User: The target is the molybdopterin synthase sulfur carrier subunit from Araneoidea.

Target sequence: MQEDKVCVKLLFFAKAREVMGKHEMDVLFSPGPYDSKTLRHKVLNSCKDLMPIAESFILALNEEYTDNMTEFSLKDKDEIAVIPPLSGG

Starting nanobody: QVQLVESGGGSAQPGGSLRLSCAVSGSIRIIITMGWFRQAPGKQRELVARIAIINGEPNYADSVKGRFTISRDNGWNTVYLQSNSLKPEDSAVYYCNVQSFRLREDAYYDYWGQGTQVTVSS

Predicted starting complex, target first:
Amino acid sequence: MQEDKVCVKLLFFAKAREVMGKHEMDVLFSPGPYDSKTLRHKVLNSCKDLMPIAESFILALNEEYTDNMTEFSLKDKDEIAVIPPLSGG
Amino acid sequence: QVQLVESGGGSAQPGGSLRLSCAVSGSIRIIITMGWFRQAPGKQRELVARIAIINGEPNYADSVKGRFTISRDNGWNTVYLQSNSLKPEDSAVYYCNVQSFRLREDAYYDYWGQGTQVTVSS
Repeated sequence: MQEDKVCVKLLFFAKAREVMGKHEMDVLFSPGPYDSKTLRHKVLNSCKDLMPIAESFILALNEEYTDNMTEFSLKDKDEIAVIPPLSGG
Repeated sequence: QVQLVESGGGSAQPGGSLRLSCAVSGSIRIIITMGWFRQAPGKQRELVARIAIINGEPNYADSVKGRFTISRDNGWNTVYLQSNSLKPEDSAVYYCNVQSFRLREDAYYDYWGQGTQVTVSS
């Protein structure tokens, strides 16, 4: 394995959990750098079942909203939450 | 402690305008939408307008499209509703709403203000 990969946990909530069919999964990502858009792209590439909601879910890194972050890196055991809006809403 | 405080309500003549503001204080970690609902006596609370934090896109009830405009400040601390061309049927208590997501509960949670009265008379 490449030394520059980190193991992060994707957490799927609400509609994202339903379309993925699971609550969580471990993935190997490069540590960065990222912003909200590049992390979104990375998550979608790893989780194709999210494509129907690709433009609507919010990403949180360790319980912090990533859209307020200019640039960040990932570490082993980081948690990335995938949070869609309520459907129909 | 999270508080939503509405202001800008009051009386208007038909065809007039009011600008509602909602100040959001306290710590909300994950905001999904901010917006406005209203409730007239004997009626169910209904969506007026909301704006999604992810992309800033507004959504309006059909009854207010073209007359009302929702907006917010850059920090998402204040949401506004510009209410133009007011009609008597717009009379209601207007409630500020913030929809959040609570990760531990895996659930959406709504915060509500106490409401501000809007009255449109002839």

Expert: Every structure and change in binding described here is computed, not measured.

User: The first trial is A52F, in the binder's CDR2. Would swapping the starting design for this variant improve our hit?

Expert: The starting design has no reliably modelled position on the target, so its contacts are unknown. The prediction is a lateral change. The variant cannot be placed either, and the start remains the running best.

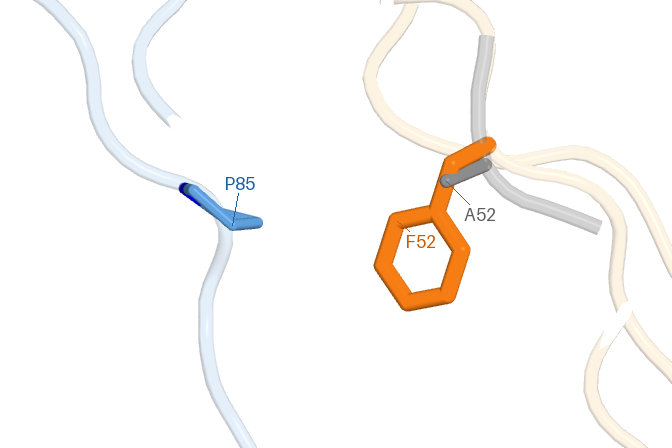
Binder replacement A52F near target P85, with the old side chain gray, the new one orange and the target's residues blue. Dashes in these pictures mark polar contacts in a single prediction; some don't hold up in repeat predictions, and the text doesn't count them.

User: Would you expect R50M, also in CDR2, to destabilise the complex?

Expert: No, predicted stability stays about the same. Removing the charge leaves the binding geometry unresolved, and R50 stays.

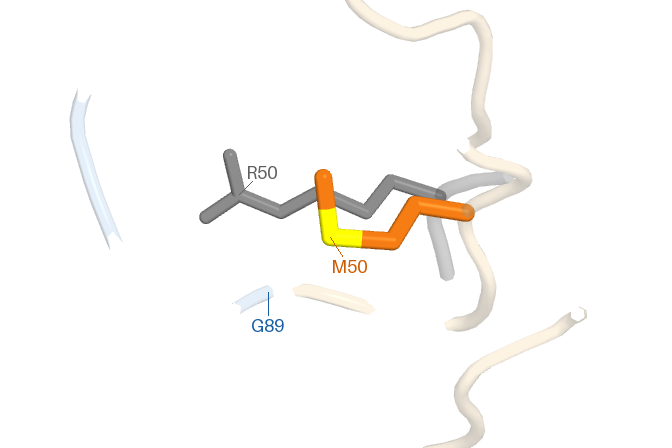
Binder replacement R50M with target G89.

User: Imagine I30V in CDR1 together with I54M in CDR2. How would affinity compare?

Expert: Predicted affinity is lower than for the running best, so both are dropped. There is no dependable structure to explain why.

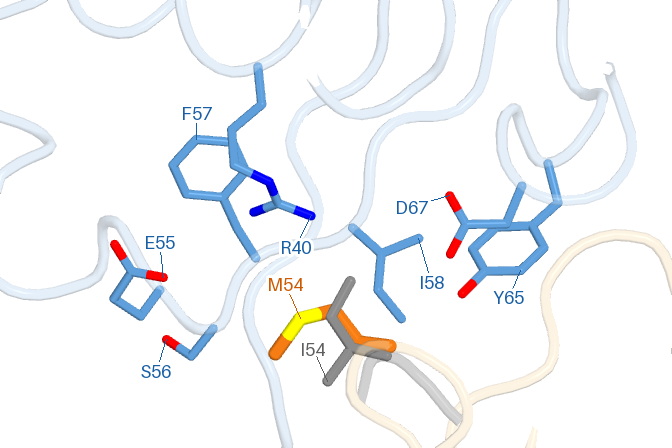
Binder replacement I54M with target R40, S56, F57 and I58.

User: What happens when the binder carries I54L plus Y108R in CDR3?

Expert: Binding is predicted to deteriorate. Contacts remain unknown, neither replacement can be blamed individually, and neither is kept.

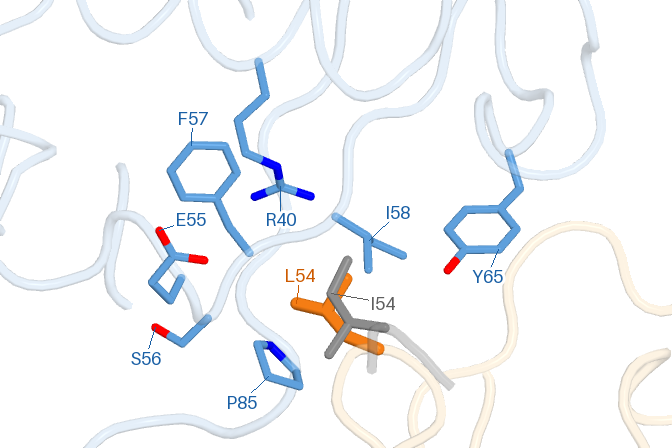
Binder replacement I54L with target R40, S56, F57 and I58.

User: Thinking about I32L in CDR1 with R104K in CDR3. Worth it?

Expert: Probably, yes. A gain in binding is predicted, and this becomes the running best. The binder now takes a definite position, with L32 against target I58, I83 and P85, while K104 only grazes target E63. Leucine's fit to that hydrophobic patch is a plausible cause, though the replacements are not tested separately.

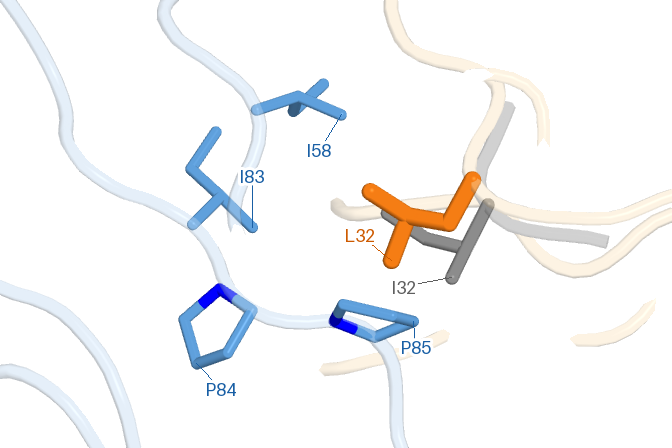
Binder replacement I32L with target I58, I83, P84 and P85.

User: Would swapping the running best for an I54S, Y108K variant improve our hit?

Expert: Binder I54 rests against target R40, S56, F57 and I58. Binder Y108 lies against target A14, P84, P85 and L86, and hydrogen-bonds to the P84 backbone. The prediction is a large setback, so both stay. The variant has no settled position, perhaps because polar side chains replace substantial nonpolar packing in both loops.

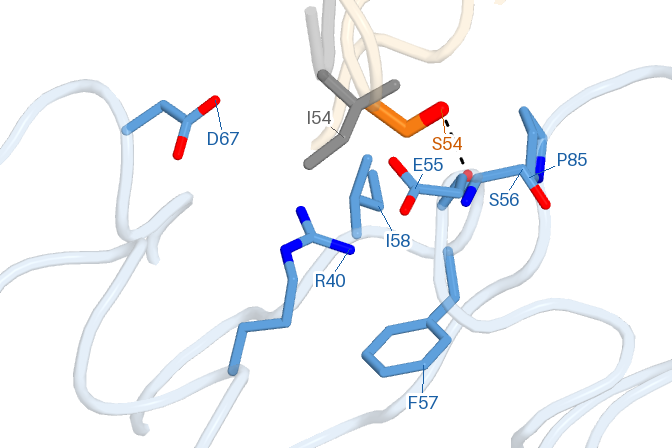
Binder replacement I54S with target R40, S56, F57 and I58.

User: Would you expect L32E to destabilise the complex, given that leucine's contacts with target I58, I83 and P85?

Expert: Yes, strong destabilisation is predicted, and the binder can no longer be placed reliably. Burying a carboxylate among nonpolar side chains probably strips away its water without supplying a partner. L32 stays.

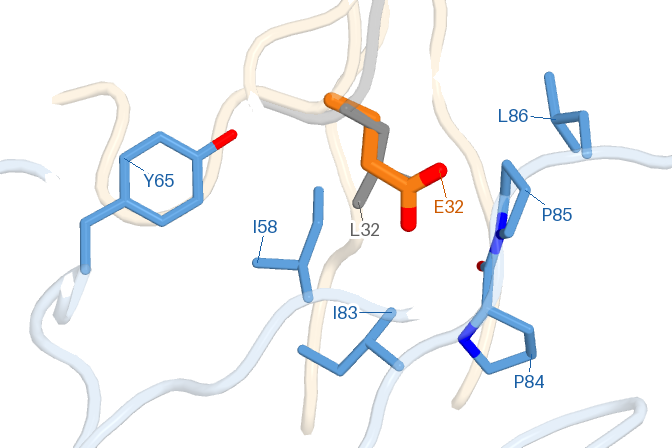
Binder replacement L32E with target I58, I83 and P85.

User: Imagine changing only I31T, in CDR1. How would affinity compare?

Expert: Binder I31 just brushes target I58 and Y65. Predicted affinity is roughly unchanged. Threonine makes no lasting contact, suggesting that isoleucine contributes little here. The running best stands.

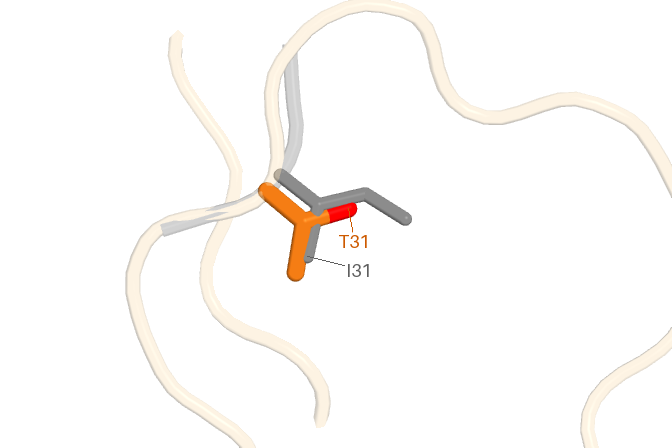
Binder replacement I31T, with no target residue near enough to draw.

User: What happens to binding with F101S and Y108K, both in CDR3?

Expert: Binder F101 sits against target F13 and I83, while Y108 meets target A14 and the P84 to L86 stretch. Predicted binding deteriorates sharply, and the pair is dropped. No trustworthy arrangement remains. Losing both aromatic rings probably removes important packing, though their shares cannot be separated.

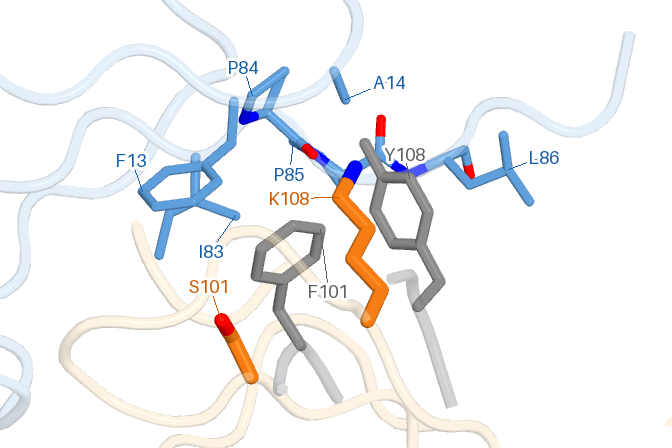
Binder replacements F101S and Y108K, overlaid on the earlier design's pose, with target F13, A14 and I83 to L86.

User: Thinking about N55D in CDR2 with L103R in CDR3. Worth it?

Expert: Binder N55 lightly touches target E55, and L103 nestles against target F13, E63 and I83. Probably not: binding is predicted to fall steeply, so neither is kept. The new contacts are uncertain. Aspartate may repel target E55, arginine may suit the largely nonpolar patch poorly, or both.

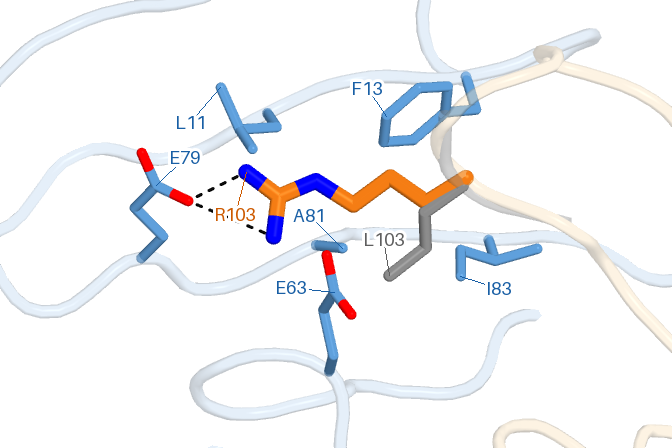
Binder replacement L103R with target F13, E63 and I83.

User: Would A52F improve our hit if made on the present running best?

Expert: Binder A52 has no persistent target contact. Yes, an improvement is predicted, and F52 is carried forward. Its ring reaches target P85, probably adding packing beyond alanine's reach. The same replacement makes no difference in the first trial, so its value seems to depend on the rest of the interface being in place.

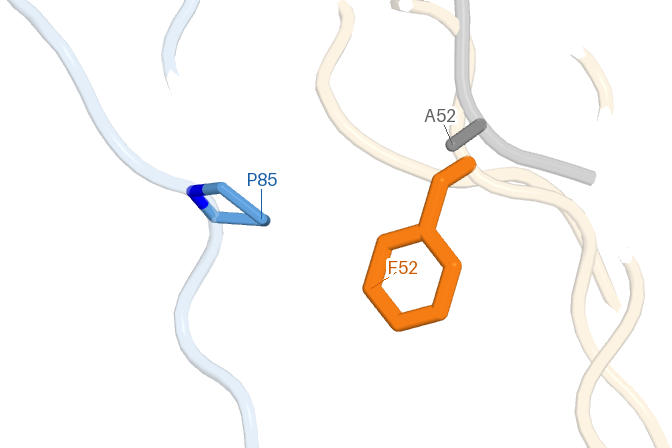
Binder replacement A52F with target P85.

User: Would you expect R29N, in CDR1, to destabilise the complex?

Expert: Binder R29 forms a salt bridge with target E63. No, modelled stability stays about the same. Asparagine hydrogen-bonds to the E63 backbone instead, while binder I54 loses contact with target F57. The new bond may compensate, or the salt bridge may be worth little. The running best is unchanged.

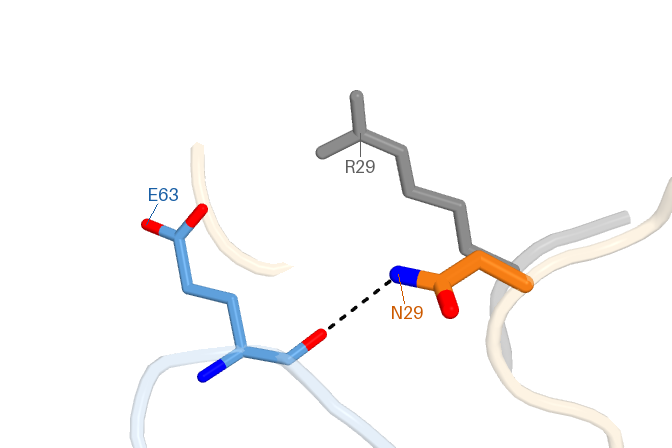
Binder replacement R29N with target E63.

User: Imagine I54W with Q99K in CDR3. How would affinity compare?

Expert: Binder I54 contacts target R40, S56, F57 and I58, while Q99 touches target L86 and hydrogen-bonds to its backbone. Predicted affinity is lower, so the pair is dropped. W54 meets target R40, E55, I58 and P85, and K99 still touches L86 but lacks the bond. Binder L32 also loses target I83, and binder F52 loses target P85. Crowding by tryptophan or the missing bond could be responsible.

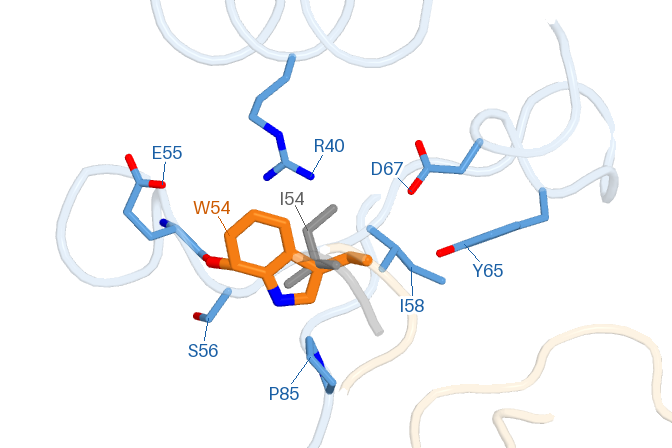
Binder replacement I54W with target R40, E55, I58 and P85.

User: What happens when the binder carries I30V and Y108R?

Expert: Binder I30 leans on target A60 and I83, while Y108 contacts target A14, P85 and L86 and bonds to the P84 backbone. Predicted binding deteriorates greatly, and neither replacement is kept. The variant's position is unresolved. Valine may be too short for its patch, and arginine may be a poor substitute for a flat ring against nonpolar residues.

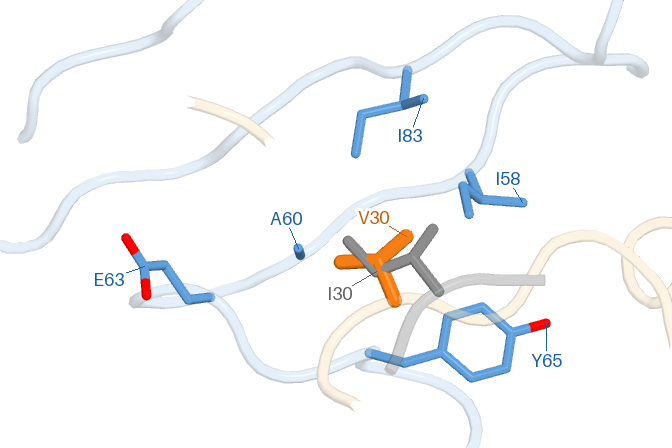
Binder replacement I30V with target I58, A60 and I83.

User: Thinking about R29K with F52V. Worth it?

Expert: Binder R29 pairs with target E63, and F52 rests on target P85. Probably, yes: binding is predicted to rise, making this the running best. K29 only skims target E63 and Y65, while V52 contacts target S56. Binder N55 gains a hydrogen bond to the target's E55 backbone, and binder I54 loses target F57. The smaller valine may let CDR2 settle differently, but neither replacement can take sole credit.

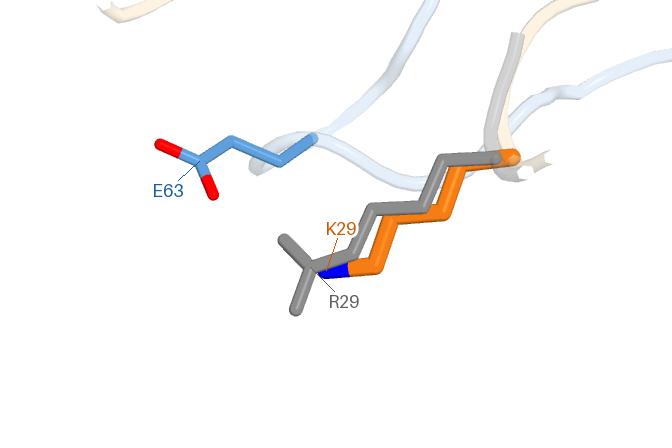
Binder replacement R29K with target E63.

User: Would swapping the running best for an I31P, I54H variant improve our hit?

Expert: Binder I31 has no stable contact at this point, and I54 touches target S56, I58 and D67. Yes, a large improvement is predicted, and both are kept. P31 lies against target Y65. H54 hydrogen-bonds to target R40 and D67 while packing against R40 and I58, and binder T33 gains contact with target P85. Histidine plausibly suits this charged edge of the hydrophobic patch, and proline may stiffen CDR1, but their effects are not isolated.

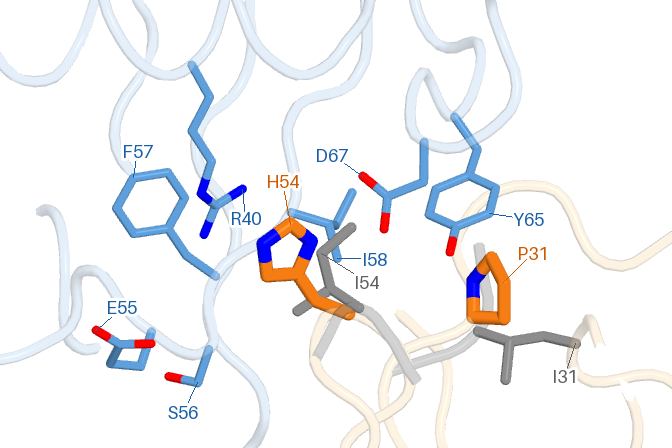
Binder replacements I31P and I54H with target R40, I58, Y65 and D67.

User: Which design is best overall, and what does this target want?

Expert: The best carries R29K, I31P, I32L, A52V, I54H and R104K. It has a confidently modelled interface and far better predicted binding than the start.

Final sequence: QVQLVESGGGSAQPGGSLRLSCAVSGSIKIPLTMGWFRQAPGKQRELVARIVIHNGEPNYADSVKGRFTISRDNGWNTVYLQSNSLKPEDSAVYYCNVQSFRLKEDAYYDYWGQGTQVTVSS

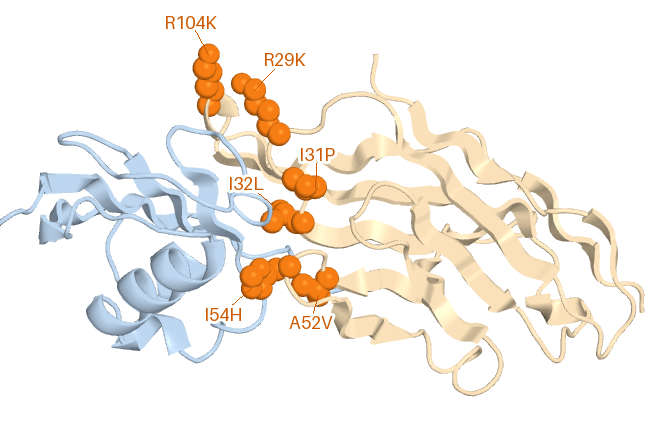
The final complex, with the target pale blue, the binder pale orange and side chains that differ from the start as orange spheres.

The predictions favor nonpolar cover for target F13, I58, I83 and P85, supplied by binder I30, L32, F101, L103 and Y108. At binder position 31, they favor proline against target Y65, together with histidine at binder position 54 bonding to target R40 and D67. Binder position 52 accommodates phenylalanine or valine, depending on context.

Polar contacts surround this core. Binder R50 and Q99 bond to the target backbone at L86, Y108 at P84 and N55 at E55, while binder D106 forms a salt bridge with target R17. The salt bridge from binder position 29 appears dispensable.

The clearest thing to avoid is a negative charge at binder position 32. With less certainty, because these replacements come in pairs, the predictions also disfavor positive charges at binder positions 99, 103 and 108, aspartate at 55, smaller side chains at 30 and 101, and methionine, leucine, serine or tryptophan at 54.